A histidine on a β-strand marks this binding site, with an arginine nearby and a stretch of leucine, isoleucine and phenylalanine side chains alongside. It belongs to our target, a PTS EIIA type-2 domain-containing protein from Bacillota, and the binder is a 123-residue nanobody. All structures here are computer models, and the effects on binding are predicted from them, not measured.

Target sequence: MVTSILDIQHIAFDSSVTTKDEALQFIADFAKEKEIVKSAKTYYKGLKKREQEVTTGFKSSIAIPHCKHKTVKKPALMLVKFTNPIEWESMDHQPVHMTFALAIPEGKNQEHLTLLSTISRALIDETFTKSIIEAATAEELHATIQNKLLAQSD

Starting nanobody: QVQLQESGGGLVQPGGSLRLSCAASGFTISDDVMNWVRQAPGEGREWVSSIVPDGSRTYYADSVKGRFTIARDNVKNTLYLLMDSLKSDDTAVYYCARELLPIPGSVDDMESWGQGTQVTVSS

Modelled complex:
């Protein structure tokens, strides 16, 4: 169940984005391309609105951009790694290189609460976050995350 | 078994001050982003303030900036909201809430809620 949330096809690398707005646009376009959302434009606006409430920048070079939106078809995790540092007003005052982008459909259901809780538990493990930042390929990222999530699901 | 218990509310005059407390039991707050949220009669929930686990960053809604101060004491497992210069618009039930993600949160992302404490600012 939890391991089905991260599809290796939902992992992307980018070398051209330099700003948070560009990163959110990239994520929205990626979500549409992978048919996670119905509309890239609407999802991008949702991501911006959530970001304007309060930063989604975490620490360890990670941000967690997300929004709950009717354009989202089903809950999904997208991983996007950025070559360029991106200012995200993170908790540790450092730039971001990795996003755990969460697509959350409207409505209450156990599935998206489980997704949020599972990702949260993984991200507080600094050994895991270091491994994620150092990973160089989608296969390496996918395997690292899969192993962590399986170890947590007991 | 996770419980959050708010206290410190009451009736105050405009311009007055209150200090709210939230005691956590069944978990330790030291690894969590913690939040204050309020709900006025007939209104939806409104995010008020967040504080990161180590207390190094705090966040406030525009409506309370400069008047409210969030604080935490991880040793006592307790969250605080210091409210100064209270206005009638601050009348609401105030809740503390645990964040599901390890970042400052939206109300929709919050996992656990206390029963709340009533703040009434009478004009």

Numbering runs sequentially along each chain, without an antibody scheme, making that histidine the target's His66. The nanobody reaches the site through its CDR2 and CDR3 loops. Each trial mutates the parent, meaning the best design so far.

Q: The binder's Ile103, in CDR3, rests against the target's Thr56, Phe58 and Ile64. With leucine in place of Ile103, how well is the nanobody predicted to bind?

A: Probably less well than before, so isoleucine stays. The variant cannot be placed reliably on the target. The two side chains are similarly large and greasy, which suggests that the position of the branch matters.

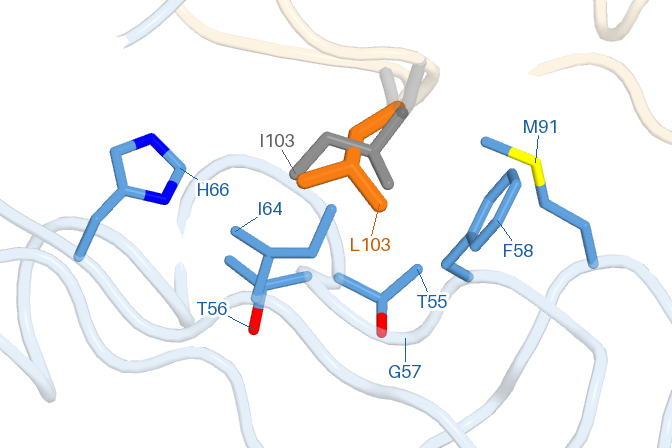
Leucine (orange) in place of the binder's Ile103 (gray), with target residues in blue, including Thr56, Phe58 and Ile64. Dashes in these pictures mark polar contacts in a single prediction; some don't hold up in repeat predictions, and the text doesn't count them.

Q: Next door, the binder's Pro102 touches the target's Phe58, Ile64, Ser120 and Leu123. Does threonine in place of Pro102 improve complementarity?

A: No, predicted binding worsens, and proline is kept. No dependable binding arrangement emerges. Threonine may loosen the loop while bringing a hydroxyl into mostly nonpolar surroundings.

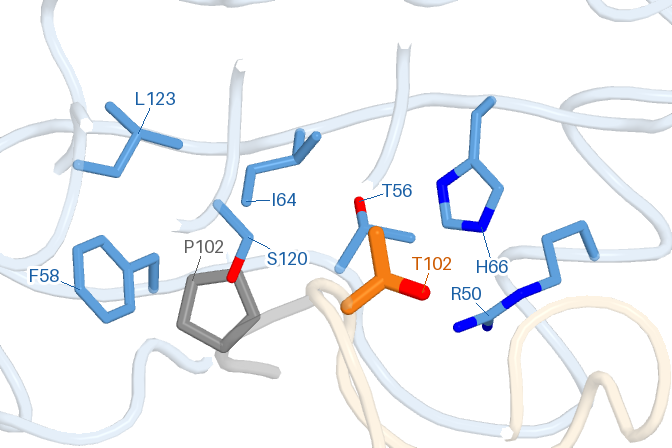
Threonine in place of Pro102, laid onto the parent's pose, near the target's Phe58, Ile64, Ser120 and Leu123.

Q: Leu101 in CDR3 nestles among the target's Ile64, His66, Leu102 and Leu116. Is phenylalanine in place of Leu101 predicted to be affinity-enhancing, affinity-reducing or affinity-neutral?

A: Affinity-neutral in the model, so the parent stands. On the target, the ring keeps His66 and Leu102 but trades Ile64 and Leu116 for Ile104 and Ser117. The binder's Leu100 loses its hold on the target's Leu116 and Ser120. Meanwhile, the target's Arg121 gains a salt bridge to the binder's Asp32 and a backbone hydrogen bond with its Glu99, but comes near its like-charged Arg98. Gains and losses plausibly cancel.

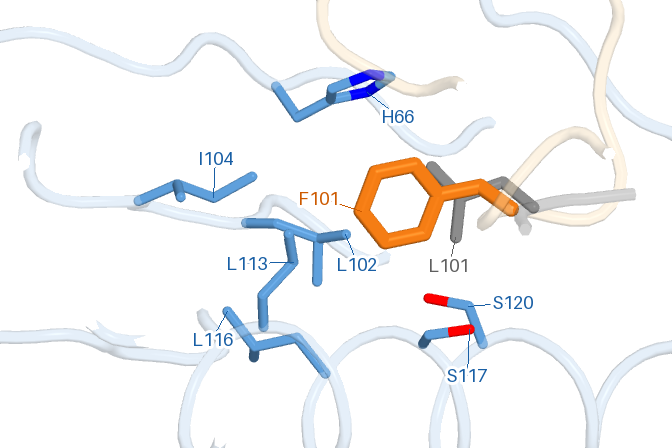
Phenylalanine in place of Leu101, with the target's His66, Leu102, Ile104 and Ser117.

Q: In CDR2, Arg57 hydrogen-bonds to the target's His93. Suppose the binder has tyrosine in place of Arg57. What happens to binding?

A: It is predicted to improve, and this variant becomes the parent. Tyrosine lies against the target's Met91 and hydrogen-bonds to its backbone, which may be worth more than the lost bond to His93.

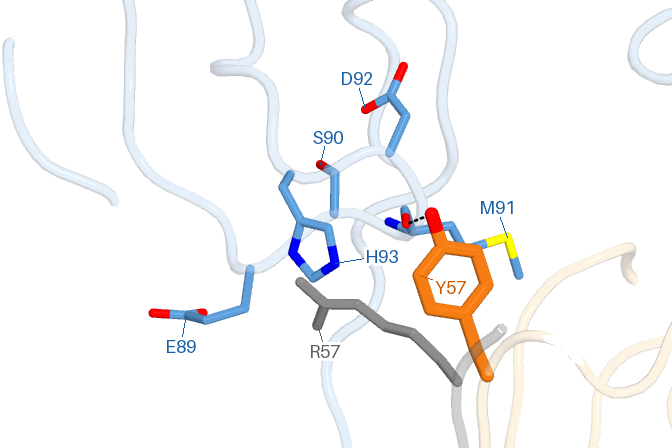
Tyrosine in place of Arg57, beside the target loop from Glu89 to His93.

Q: Glu111 in CDR3 has no lasting contact with the target. Does the variant with aspartate in place of Glu111 lose predicted affinity?

A: No, computed affinity is about the same, and the parent is retained. Aspartate also stays clear of the target, so shortening this acidic side chain probably changes little at the interface.

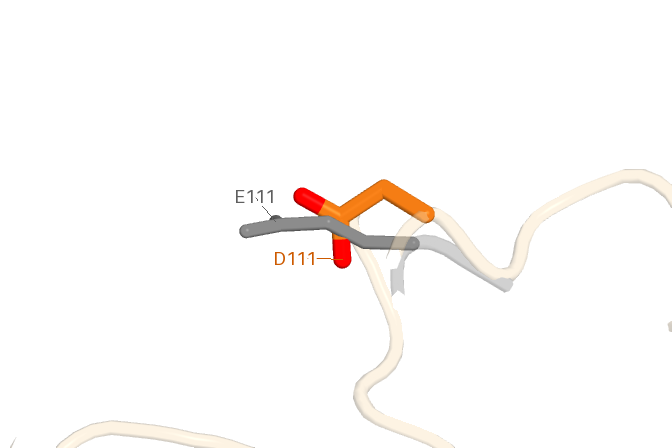
Aspartate in place of Glu111, with no target residue close enough to draw.

Q: Pro104 in CDR3 leans on the target's Val54, and its backbone hydrogen-bonds to the target's Arg50. With isoleucine in place of Pro104, how well does the nanobody bind?

A: Less well, according to the prediction, so proline remains. The modelled complex is too uncertain to read contacts from. Proline's ring may be what holds the backbone in position for Arg50.

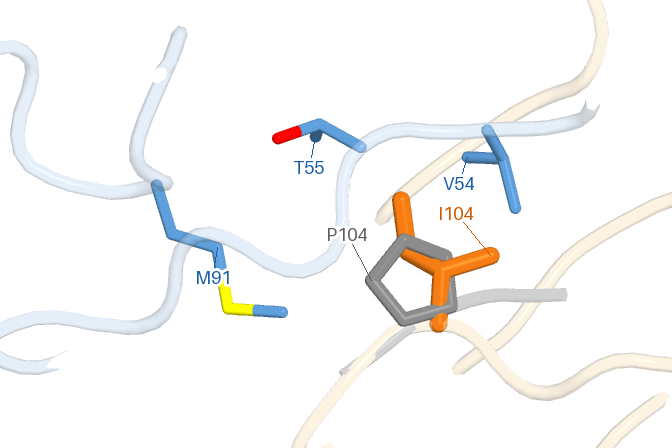
Isoleucine in place of Pro104, with the target's Val54, Thr55 and Met91.

Q: In the current parent, the binder's Pro102 sits against the target's Phe58, Ile64 and Ser120. Does tyrosine in place of Pro102 make the surfaces fit better?

A: No, predicted binding worsens sharply, with no convincing pose, and the mutation is dropped. Both a small and a large replacement now fare worse, suggesting that proline's compact, rigid shape matters. Tyrosine may add crowding too.

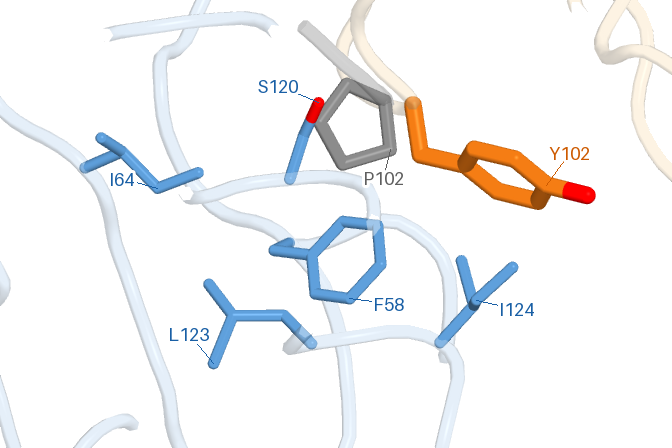
Tyrosine in place of Pro102, with the target's Phe58, Ile64, Ser120, Leu123 and Ile124.

Q: The binder's Tyr57 touches the target's Met91 and hydrogen-bonds to its backbone. Should histidine in place of Tyr57 be classed as enhancing, reducing or neutral for predicted affinity?

A: Neutral, so tyrosine stays in the parent. Histidine keeps the backbone bond but gives up the packing, hinting that the bond is the more useful of the two.

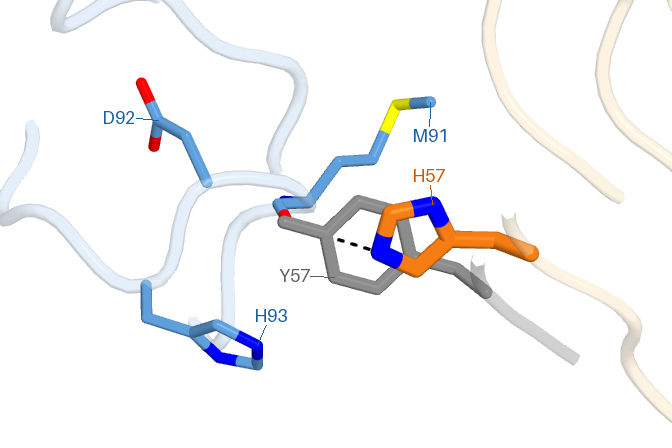
Histidine in place of Tyr57, beside the target's Met91, Asp92 and His93.

Q: The binder's Leu101 is surrounded by the target's Ile64, His66, Leu102 and Leu116. Suppose aspartate goes in place of Leu101. What becomes of binding?

A: It is expected to weaken greatly, and leucine is kept. The model finds no trustworthy placement. Burying a carboxylate among mostly hydrophobic side chains likely strips away its water while sacrificing leucine's packing.

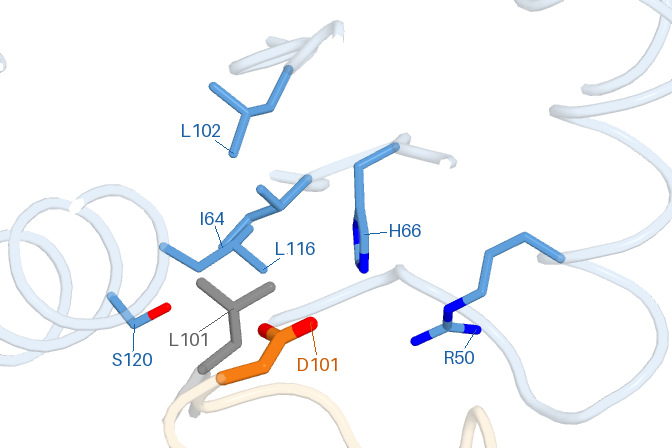
Aspartate in place of Leu101, with the target's Ile64, His66, Leu102 and Leu116.

Q: Gly105 in CDR3 only grazes the target's Arg50 and Val54. Does arginine in place of Gly105 cost the binder affinity?

A: Yes, a great deal of predicted affinity is lost, so glycine stays. No reliable complex emerges. Arginine could crowd the site or repel the target's Arg50, or the loop may need a backbone turn that glycine makes easily.

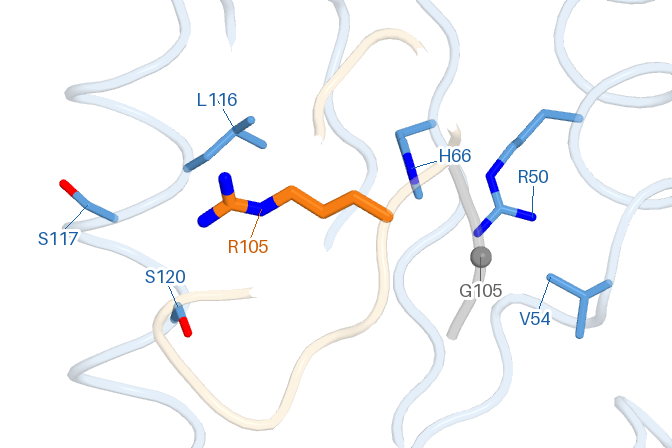
Arginine in place of Gly105, laid onto the parent's pose, with the target's Arg50, Val54 and His66.

Q: This trial combines arginine in place of Tyr57, isoleucine in place of Leu100 and aspartate in place of Glu111. In the parent, Tyr57 engages the target's Met91 and Glu111 has no regular target partner. Leu100, in CDR3, touches the target's Leu113 and Leu116 and makes a backbone hydrogen bond to its Ser120. How well does the combination bind?

A: Probably better than before, by the prediction, and all three mutations enter the new parent. Arg57 lies against the target's Met91 and His93, hydrogen-bonding to His93 and the Ser90 backbone. Ile100 keeps leucine's contacts and adds the target's Ser117, while Asp111 remains outside the interface. This trial alone cannot divide the credit.

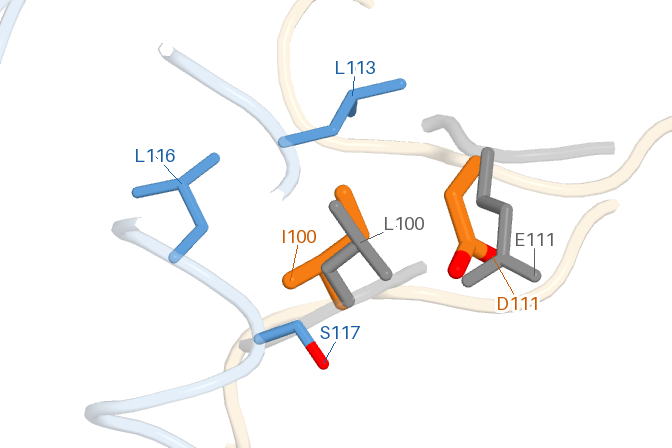
Isoleucine in place of Leu100 and aspartate in place of Glu111, with the target's Leu113, Leu116 and Ser117.

Q: The binder's Leu101 now contacts the target's His66, Leu102 and Leu116. Does aspartate in place of Leu101 improve complementarity in this setting?

A: No, modelled binding is again far worse, and the parent is unchanged. The pose is unresolved, and the likely problem is still a charge in a greasy pocket.

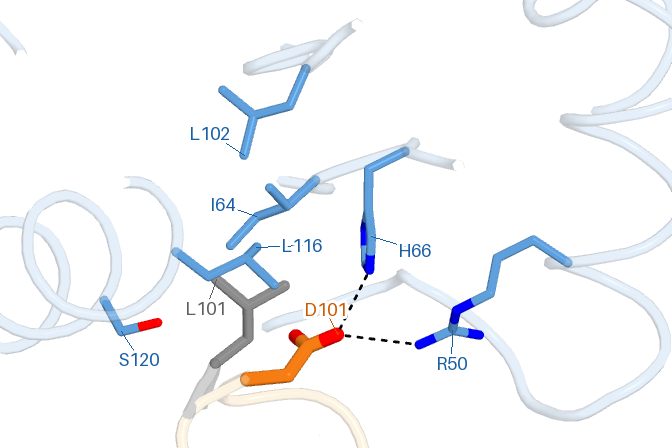
Aspartate in place of Leu101, with the target's Arg50, His66, Leu102 and Leu116.

Q: The binder's Ile100 lies along the target's Leu113, Leu116 and Ser117, with a backbone hydrogen bond to Ser120 on the same helix. Is leucine in place of Ile100 expected to enhance affinity, reduce it or leave it alone?

A: It reduces predicted affinity, so isoleucine stays. This lone reversal shows that Ile100 contributes in this parent. Leucine reaches the same target residues and keeps the hydrogen bond, so the contacts do not explain the difference.

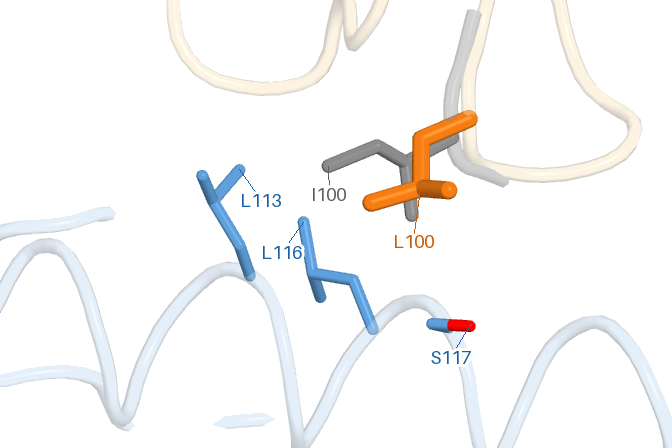
Leucine in place of Ile100, beside the target's Leu113, Leu116 and Ser117.

Q: Val107 in CDR3 makes no consistent contact with the target. Suppose the binder carries alanine in place of Val107. How does binding respond?

A: It is predicted to improve greatly, making this the new parent. Ala107 forms a backbone hydrogen bond to the target's Glu53. The binder's Val33, Trp47 and Arg57 gain contacts with the target's Met91, Glu53 and Glu89, respectively, while its Ile100 and Asp108 let go of the target's Leu113 and Lys68. A smaller side chain may allow the nanobody to settle closer to Glu53 and the Met91 loop.

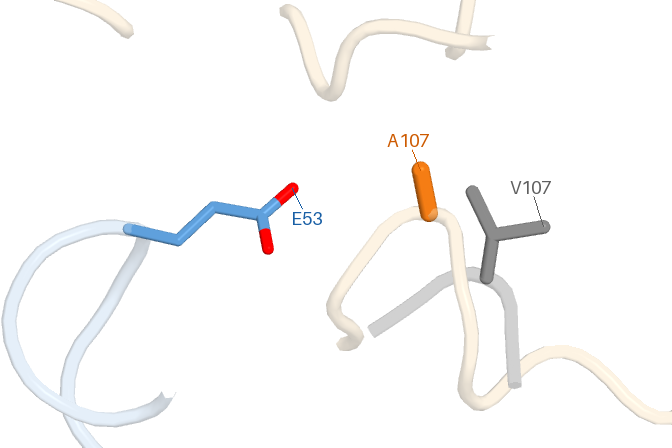
Alanine in place of Val107, with the target's Glu53.

Q: In this parent, Leu101 meets the target's Ile64, His66, Leu102 and Leu116. Does the variant with phenylalanine in place of Leu101 lose affinity?

A: Yes, computed affinity falls steeply, and leucine is retained. The ring touches the target's His66, Leu102, Ile104, Leu116, Ser117 and Ser120, and the binder's Ile100 regains the target's Leu113. However, hydrogen bonds disappear between the binder's Tyr59 and the target's Ser90 backbone, and between the binder's Ala107 and the target's Glu53. Bulk that the starting design tolerates may push this parent out of its closer fit.

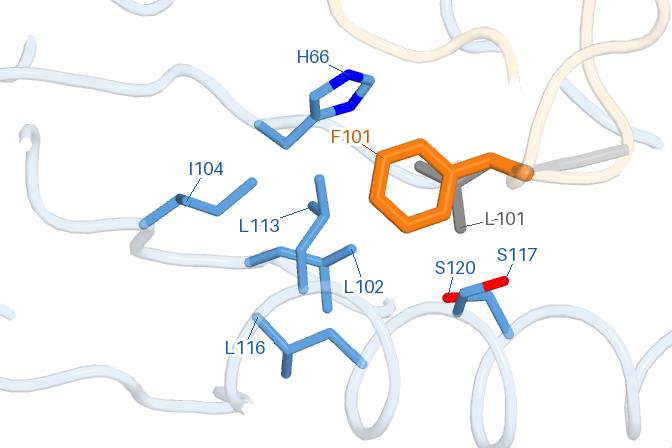
Phenylalanine in place of Leu101, with the target's His66, Leu102, Ile104, Leu116 and Ser120.

Q: This trial puts valine in place of Ile100, valine in place of Leu101 and glutamate in place of Asp109. The binder's Ile100 engages the target's Leu116, Ser117 and Ser120, and its Leu101 fills the pocket beside the target's His66. Asp109, also in CDR3, hydrogen-bonds to that histidine and forms a salt bridge with the target's Arg50. How well does this variant bind?

A: Far less well, the model predicts, and none of these mutations is kept. There is no credible pose to inspect. The shorter valines may leave gaps and the longer glutamate may misalign its charge, but their effects cannot be separated.

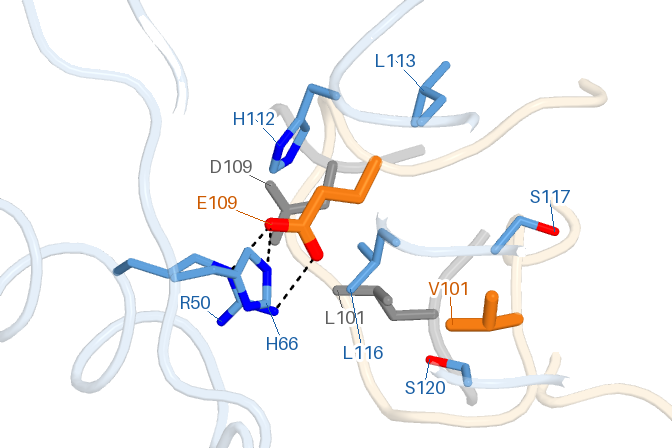
Valine in place of Leu101 and glutamate in place of Asp109, with the target's Arg50, His66 and Leu116.

The best design overall carries isoleucine in place of Leu100, alanine in place of Val107 and aspartate in place of Glu111, with position 57 back to its original arginine. Its interface is modelled with confidence, and it is predicted to bind far better than the starting nanobody.

Final nanobody: QVQLQESGGGLVQPGGSLRLSCAASGFTISDDVMNWVRQAPGEGREWVSSIVPDGSRTYYADSVKGRFTIARDNVKNTLYLLMDSLKSDDTAVYYCAREILPIPGSADDMDSWGQGTQVTVSS

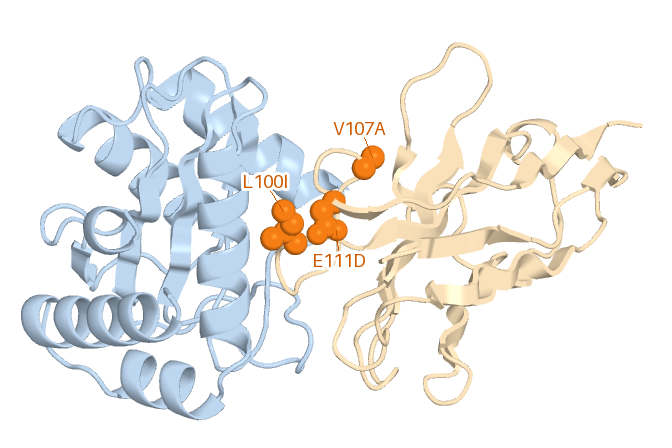
The whole final complex, with the target pale blue, the binder pale orange and side chains that differ from the start as orange spheres.

For this target, the predictions favor a precisely shaped hydrophobic stretch of CDR3. The binder's Ile100 lies along the target's Leu116 helix, its Leu101 fills the pocket by the target's His66, and its Pro102 and Ile103 cover the target's Phe58 and Ile64. Proline at binder position 104 and glycine at 105 appear to shape the loop, and a small alanine at 107 is strongly preferred to valine.

Around that core, the favored design supplies polar partners. The binder's Asp109 meets the target's Arg50 and His66, and its Tyr59 hydrogen-bonds to the backbone of the target's Met91 loop, though neither is tested alone. Binder position 57 accepts arginine, tyrosine or histidine, each able to hydrogen-bond to that loop, and either acidic residue serves at 111. The predictions argue against a negative charge at binder position 101, or phenylalanine there in the final setting, and against leucine at 100 or 103, arginine at 105 and replacing either proline.